The target was the HitA protein from Betaproteobacteria.

Target sequence (residues cited without a prefix): MTDCIFCKIVSKDIPASIVYEDDDMVCFKDINPSAPVHLLLIPKTHFDSLAHAKPEHEALLGKMMMKVPQIAADNGLANGFKTQINTGKGGGQEVFHLHIHILGRPA

Starting antibody Fv (heavy chain H: and light chain L:, each numbered sequentially): VH: QITLKESGPTLVKPTQTLTLTCTFSGFSLNTWYISISWIRQPPGKALEWLASILPLDVKFYNPSLKSRLTVTKDTSKNQVVLTMTNMDPVDTATYYCARVGASEDIYWGQGTLVTVSS VL: DIQMTQSPSSLSTSVGDRVTITCRASQDISDYLAWYQQKPGKAPKLLIYDATSLKSGVASRFSGSGSGTDFTFTISSLQPEDVATYFCQQESLLSATFGQGTKLEIK

Co-folded model of the target and the binder:
């Protein structure tokens, strides 16, 4: 989707501090962190929110959730982290490309 | 409270370079969901988007005008600067800066009229 | 590159009449469309966002409908203070595409 900021991070048209990337997903640092470590894990495939997920996204969402603990540990959060998904404007979502927040304070 | 204000010359001669400054307050350009955009409107005509600047110095330009436009920012002054080269009388317009976010999250400056004539 | 085509270009009607203005996008833009009112010498004023949502403080006689490529703006009962130019805009952080505008006058 050409008008999506996070799609442009996936395509490298917008720079980001990438901490993890594979064929399905990208994780990068939030530019205005709300915790000492604040990461955004996104699928390379665009869909607006968790409420817009379709059956074809089931495997991708599973892969992303299973990757979260490794990404958190590699970024200093082995002792615990918060995983948060904001869904829709009412849930505080401001970029409409699905993203998982990974937040914490390193030990 | 969010505010934006355009400043710069109101009269420019053909071939000269226009430099306009957008001074803003009440927010910082530091999140993925906000941009500052320059938009112009010739008298009696449609609005035309010129350029947008995002955090991390990411910039987008109207393809038809891209060779003439430069947008920069000075975060210490809360300013965004538009430069447009080789001005022509057809570039006479009111120039606006705007803070653009998702959905209803948009704030316009009051605009500044720039006349290009001999 | 998205084009916005708006019709009519001008409209003259009477106080109390229903006003309808249409906007067509060259590509599917979902519900990412705004309607603005602009009076001479003033910056545009947002009336409708996300195609159908009324901005807080805007009179209920204004409404929007549509999704995808075809959008409609309606004034249910025209008032004297509604004399202005109205235009649609594709909602975008990265660029903005505007309709040509509809100049609305009272007979």
């Amino acid at each position: 989707m050409t008008d999506c900021i996070f799609c442009k991070i996936v395509s490298k048209d917008i720079p980001a501090s990438i901490v993890y990337e594979d064929d399905d997903m990208v994780c990068f640092k939030d530019i205005n962190p709300s915790a000492p470590v604040h990461l955004l894990l996104i699928p390379k495939t665009h869909f607006d929110s968790l409420a817009h997920a379709k059956p074809e996204h089931e495997a991708l969402l599973g892969k992303m959730m299973m990757k979260v603990p490794q990404i958190a540990a590699d970024n200093g959060l082995a002792n615990g982290f918060k995983t948060q998904i904001n869904t829709g404007k009412g849930g505080g979502q401001e970029v409409f490309h699905l993203h998982i927040h990974i937040l914490g304070r390193p030990a | 409270q969010i505010t934006l204000k355009e400043s710069g010359p109101t009269l420019v001669k053909p071939t000269q370079t226009l430099t306009l400054t957008c001074t803003f307050s009440g927010f910082s350009l530091n999140t993925w969901y906000i941009s500052i955009s320059w938009i112009r409107q010739p008298p009696g005509k449609a609005l035309e988007w010129l350029a947008s600047i995002l955090p991390l110095d990411v910039k987008f330009y109207n393809p038809s005008l891209k060779s003439r436009l430069t947008v920069t920012k000075d975060t210490s002054k809360n300013q965004v600067v538009l430069t447009m080269t080789n001005m022509d009388p057809v570039d006479t317009a009111t120039y606006y800066c705007a803070r653009v976010g998702a959905s209803e999250d948009i704030y316009w400056g009051q605009g500044t009229l720039v006349t290009v004539s001999s | 590159d998205i084009q916005m085509t708006q019709s009519p270009s001008s409209l003259s009607t009477s106080v109390g009449d229903r006003v309808t203005i249409t906007c067509r996008a060259s590509q599917d833009i979902s519900d990412y469309l705004a309607w603005y009112q602009q009076k001479p010498g003033k910056a545009p004023k947002l009336l409708i966002y996300d195609a159908t949502s009324l901005k807080s403080g805007v009179a209920s006689r204004f409404s929007g409908s549509g999704s995808g490529t075809d959008f409609t703006f309606t004034i249910s009962s025209l008032q004297p203070e509604d004399v202005a130019t109205y235009f649609c805009q594709q909602e975008s952080l990265l660029s903005a595409t505007f309709g040509q505008g509809t100049k609305l006058e009272i007979k």

All structures and binding outcomes described here were computational predictions, and none came from an assay.

## Round 1: H:56

The short version for L to V at position H:56: likely better binding than the starting design. This CDR-H2 residue lay against target I31 both as leucine and as the shorter valine. Nearby, target I14 exchanged its contact with H:W32 for one with H:L54. The smaller side chain may have let the loop settle more comfortably while keeping its hydrophobic partner. The variant became the template, the best design so far and the basis for further mutation.

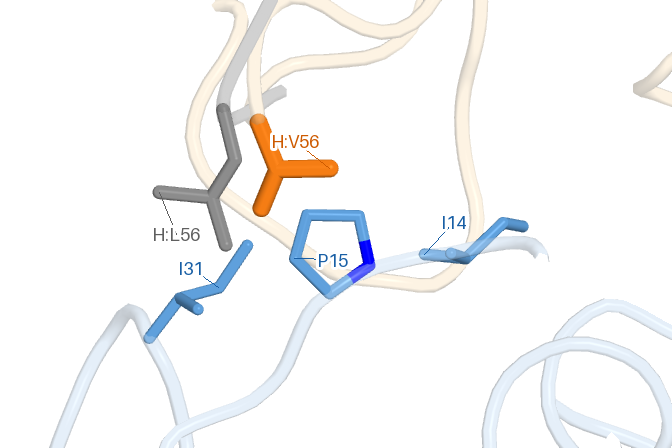
L to V at position H:56 with target I14, P15 and I31, showing the old side chain in gray, the new one in orange and the target residues in blue. Only one of the repeated predictions is pictured each time, with dashes for its possible hydrogen bonds; a bond that most other predictions lack is treated as absent in the text.

## Round 2: H:33 and L:94

With Y to H at position H:33 and L to I at position L:94, the association of this binder with the target seemed to improve in the prediction. In CDR-H1, histidine preserved the hydrogen bond and close contact that tyrosine had made with target E94. In CDR-L3, isoleucine stayed against target D3 and K8 but lost I5, while H:W32 gained target A16. These modest shifts did not explain the gain, and neither mutation could be credited separately. Both entered the template.

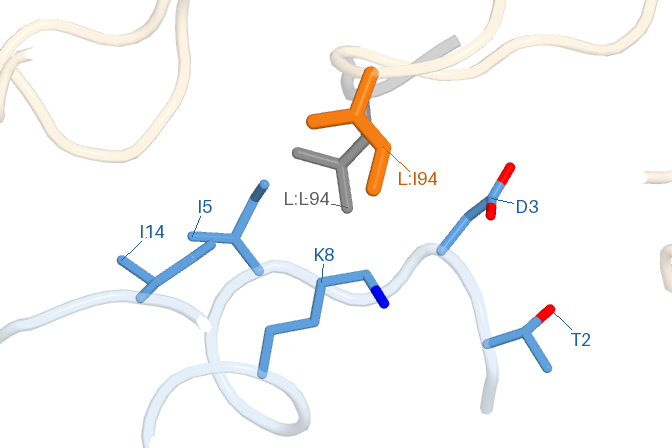
L to I at position L:94, with target T2, D3, I5, K8 and I14.

## Round 3: L:32

Y to R at position L:32: a better binder, as modelled. The CDR-L1 tyrosine had formed a hydrogen bond with target D48 and rested against target M1. Arginine kept the M1 contact and made a salt bridge with D48, and H:W32 regained target I14. Placing a positive charge opposite the carboxylate was the most plausible source of the improvement. The arginine was carried forward.

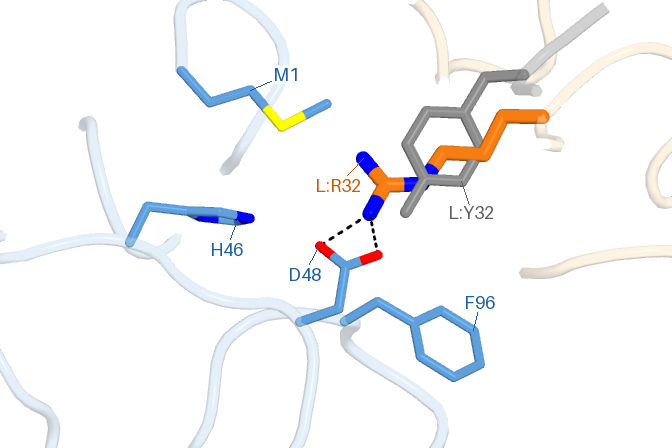
Y to R at position L:32, with target M1, H46, D48 and F96.

## Round 4: H:58

The short version for V to A at position H:58: likely better binding. Valine had covered target I14 and P15, whereas alanine reached only I14, and H:V56 took over P15. Elsewhere, H:W32 lost target I14 and L:R32 lost target M1. As in round 1, trimming a CDR-H2 side chain may have eased the loop's fit against this nonpolar stretch. The alanine joined the template.

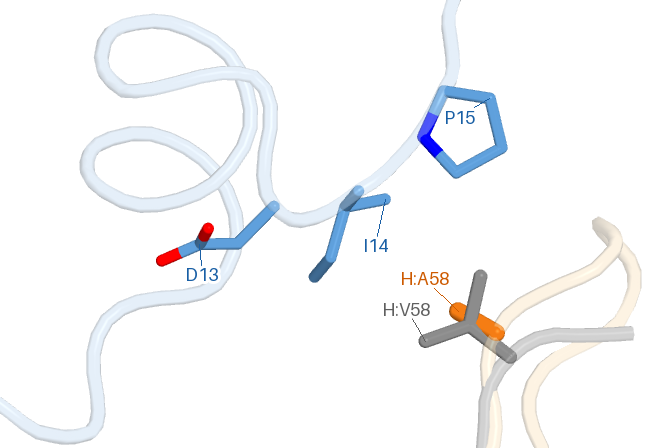
V to A at position H:58, with target D13, I14 and P15.

## Round 5: H:30 and H:32

With N to M at position H:30 and W to I at position H:32, the predicted association deteriorated sharply. Residue H:30 only grazed target I31 and N32 in either form. The tryptophan, however, had spread across target I5, F6, I9, A16, F28, D30 and I31, of which isoleucine retained just I5 and I31. Removing the broad indole ring from this largely hydrophobic pocket was the probable cause, although the mutations were not tested apart. Neither was kept.

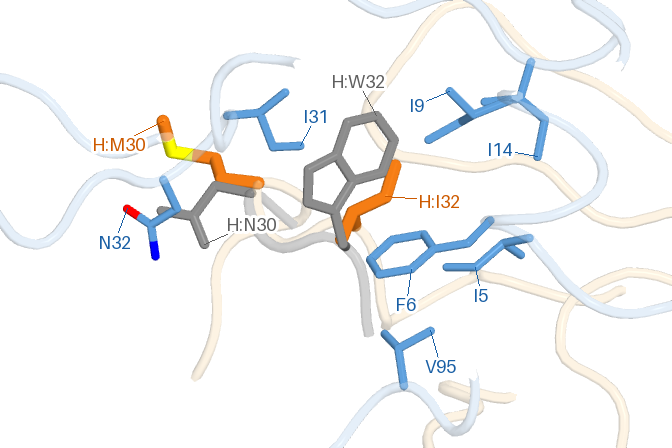
W to I at position H:32 and N to M at position H:30, with target I5, F6, I9, I14, I31, N32 and V95.

## Round 6: H:104

E to P at position H:104: essentially no change in computed binding. The CDR-H3 glutamate had formed a salt bridge with target K89, and proline made no lasting contact. K89 instead gained a salt bridge with L:D50 and a backbone hydrogen bond with H:S103, which may have offset the loss. The template kept its glutamate.

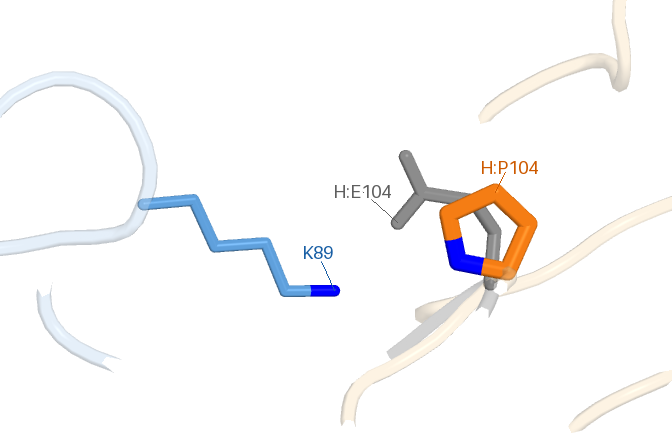
E to P at position H:104, with target K89.

## Round 7: H:55 and L:27

The short version for P to L at position H:55 with Q to L at position L:27: likely much worse binding. H:L55 touched target I31 as proline had, but H:W32 lost target A16 and D30. In CDR-L1, leucine could not reproduce glutamine's hydrogen bond to target T2 and only brushed that residue. Crowding near the tryptophan, the missing hydrogen bond, or both could have been responsible. The pair was discarded.

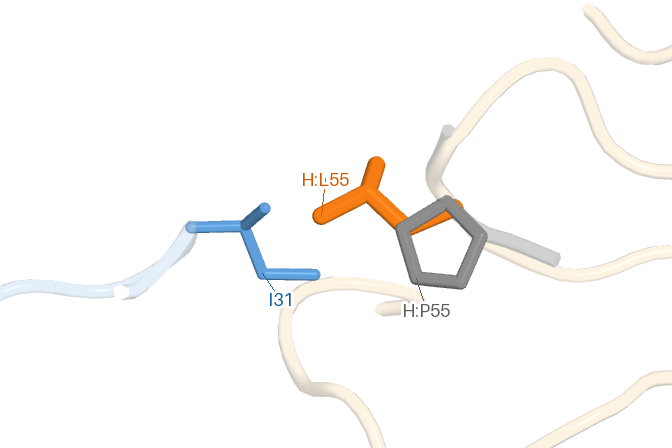
P to L at position H:55, with target I31.

## Round 8: H:56

With V to L at position H:56, the modelled association deteriorated greatly. The restored leucine added target A16 to valine's contacts with P15 and I31. H:W32 lost A16 while gaining target L40 and a hydrogen bond to target D30. H:L54 moved from target I14 to I5, and H:T31 left target N32. The longer side chain apparently displaced its neighbours, and the new contacts did not compensate. In agreement with round 1, the template retained valine.

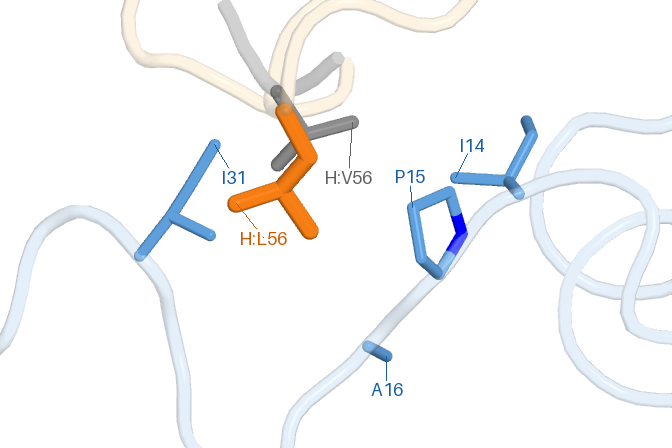
V to L at position H:56, with target I14, P15, A16 and I31.

## Round 9: L:93

L to W at position L:93: a far worse binder, by prediction. Tryptophan kept leucine's contact with target I5 and extended to I14. H:A102 gained target F96 and L:S92 gained a hydrogen bond to target D3, but L:I94 lost D3, and H:W32 lost target A16 and D30. The bulky ring in CDR-L3 may have shifted the seating of both chains. Leucine stayed in the template.

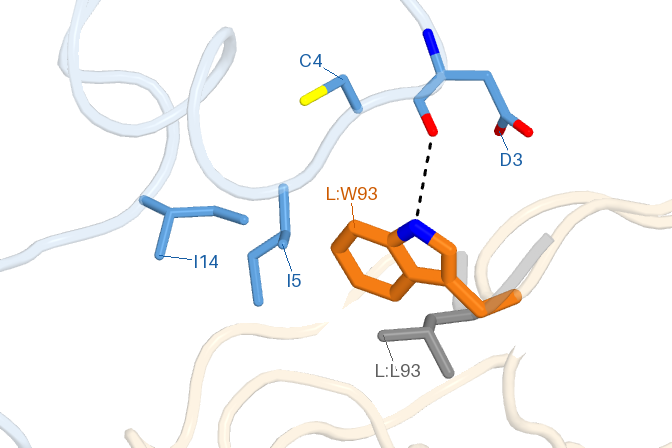
L to W at position L:93, with target D3, C4, I5 and I14.

## Round 10: H:100

The short version for V to Q at position H:100: likely no change in binding. Neither side chain made a persistent contact with the target, which probably explained why this CDR-H3 position tolerated a polar residue in place of a nonpolar one. The mutation was not adopted.

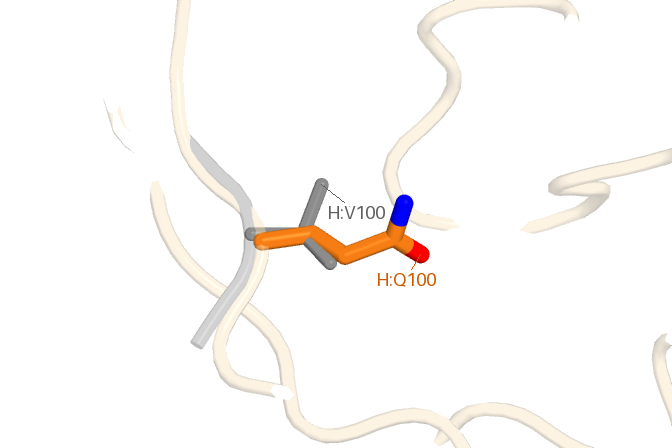
V to Q at position H:100, with no target residue near enough to be drawn.

## Round 11: H:55

With P to V at position H:55, the computed association weakened severely. Valine still met target I31, and the only contact lost was between H:W32 and target D30, too little to explain so large an effect. A branched side chain may have fitted poorly here or altered the CDR-H2 turn. The result showed that a mutation at H:55 could be costly alone, though it did not settle the cause in round 7. The template was unchanged.

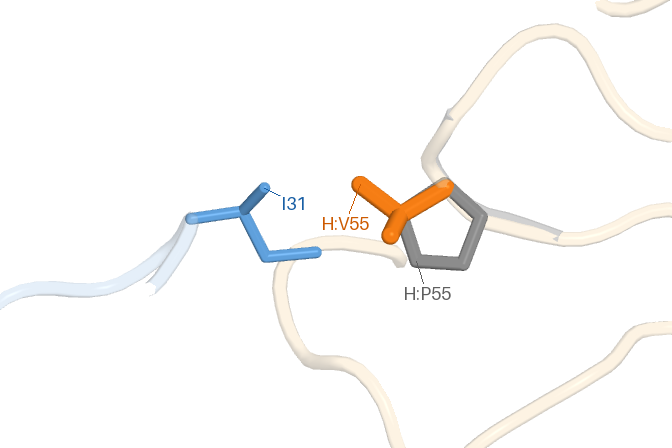
P to V at position H:55, with target I31.

## Round 12: L:94

I to H at position L:94: a much worse binder in the model. Histidine maintained the contacts with target D3 and K8 and added a hydrogen bond to the D3 backbone. Meanwhile, H:W32 lost target D30 and H:L54 lost target I14. An aliphatic side chain perhaps suited this site better, since a new hydrogen bond does not always repay the cost of stripping water from a polar ring. Isoleucine was retained.

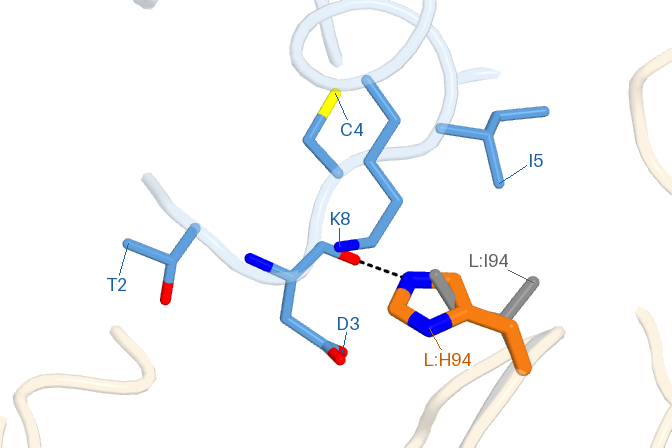
I to H at position L:94, with target T2, D3, C4, I5 and K8.

## Round 13: L:28

The short version for D to I at position L:28: likely about the same binding. Both aspartate and isoleucine made only glancing contact with target M1. Charge and hydrophobicity seemed to matter little at this peripheral CDR-L1 position, and the template stayed as it was.

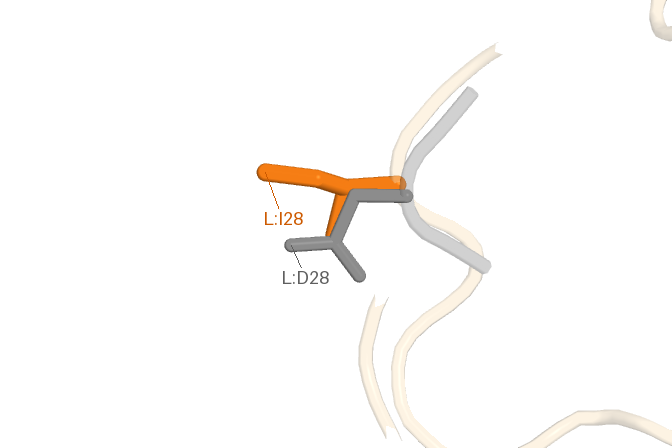
D to I at position L:28, with no target residue close enough to appear.

## Round 14: H:32, H:54 and L:32

With W to Y at position H:32, L to F at position H:54 and R to K at position L:32, the predicted association deteriorated steeply. Tyrosine held target F6, I9, F28 and I31 and added L40 and a hydrogen bond to the K29 backbone, but gave up I5, A16 and D30. Phenylalanine met target I5 instead of I14. Lysine preserved the salt bridge with target D48 but lacked the contact that arginine made with F96 in the template.

Elsewhere, H:V56 lost target P15 and L:L93 lost target I5, while H:A102 gained target F96 and L:D50 paired with target K89. Chemically conservative mutations had together rearranged much of the interface, and no single one could be blamed. All were dropped.

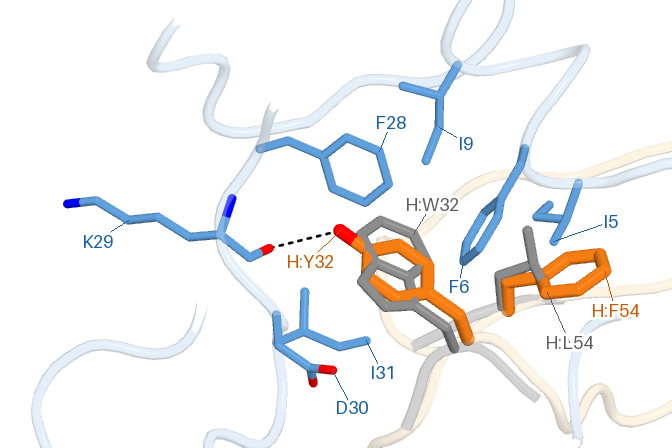
W to Y at position H:32 and L to F at position H:54, with target I5, F6, I9, F28, K29, D30 and I31.

## Round 15: H:55, H:102 and H:104

P to A at position H:55, A to T at position H:102 and E to P at position H:104: a better binder, as predicted. Alanine at H:102 had simply rested against target E94, whereas threonine also formed a hydrogen bond to its backbone and reached F96. Proline at H:104 surrendered the salt bridge to target K89, which paired instead with L:D50 and formed hydrogen bonds with H:S103. H:A55 only skimmed proline's former partner, target I31, and H:W32 lost target D30.

Threonine, offering both a hydroxyl and a methyl group, was a plausible contributor, especially as the H:104 mutation alone had been neutral, but its effect was not isolated. The tolerance of alanine at H:55 suggested that leucine and valine had suffered from their bulk more than from the absence of proline. All three mutations were kept.

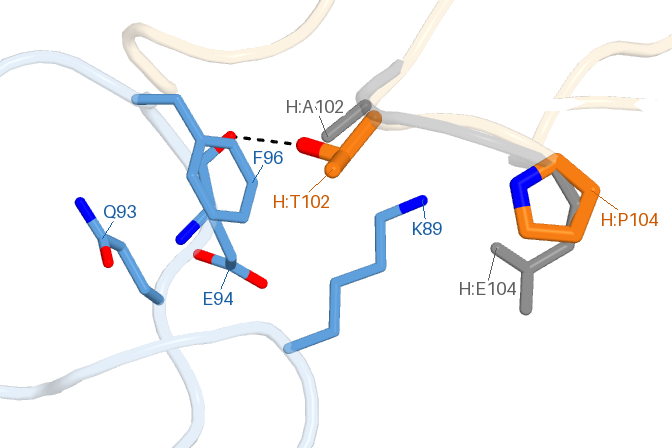
A to T at position H:102 and E to P at position H:104, with target K89, Q93, E94 and F96.

## What the predictions favored

The design from round 15 was the best overall and was predicted to bind far better than the start. It carried H:H33, H:A55, H:V56, H:A58, H:T102, H:P104, L:R32 and L:I94.

Final sequence: VH: QITLKESGPTLVKPTQTLTLTCTFSGFSLNTWHISISWIRQPPGKALEWLASILAVDAKFYNPSLKSRLTVTKDTSKNQVVLTMTNMDPVDTATYYCARVGTSPDIYWGQGTLVTVSS VL: DIQMTQSPSSLSTSVGDRVTITCRASQDISDRLAWYQQKPGKAPKLLIYDATSLKSGVASRFSGSGSGTDFTFTISSLQPEDVATYFCQQESLISATFGQGTKLEIK

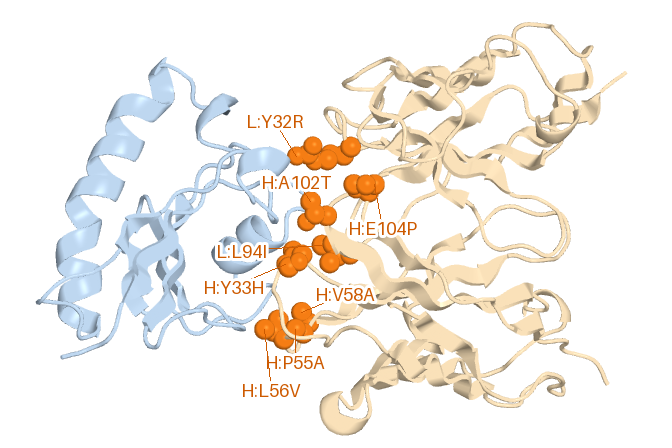
The final complex, with the target in pale blue, the binder in pale orange and the side chains that differed from the start as orange spheres.

The predictions favored a hydrophobic core built around tryptophan at H:32, set against target F6, I9, A16, F28 and I31. Beside it, CDR-H2 did best with compact side chains: alanine or proline at H:55, valine at H:56 and alanine at H:58, with H:L54 and H:F60 covering target I14. Aliphatic residues at L:93 and L:94 suited the surface formed by target D3, I5 and K8.

Around that core, the favored design supplied complementary polar groups. Arginine at L:32 faced target D48, H:H33 and H:T102 bonded to target E94, L:D50 and H:S103 held target K89, and L:Q90 and L:S92 bonded to target D3. The single mutations tried at H:100, H:104 and L:28 made little difference.

The predictions argued against extra bulk at H:55, H:56 and L:93 and against histidine at L:94. They also disfavored both designs that replaced H:W32, although each carried other mutations. Added contacts did not reliably improve predicted binding, particularly where they came with a rearranged hydrophobic core.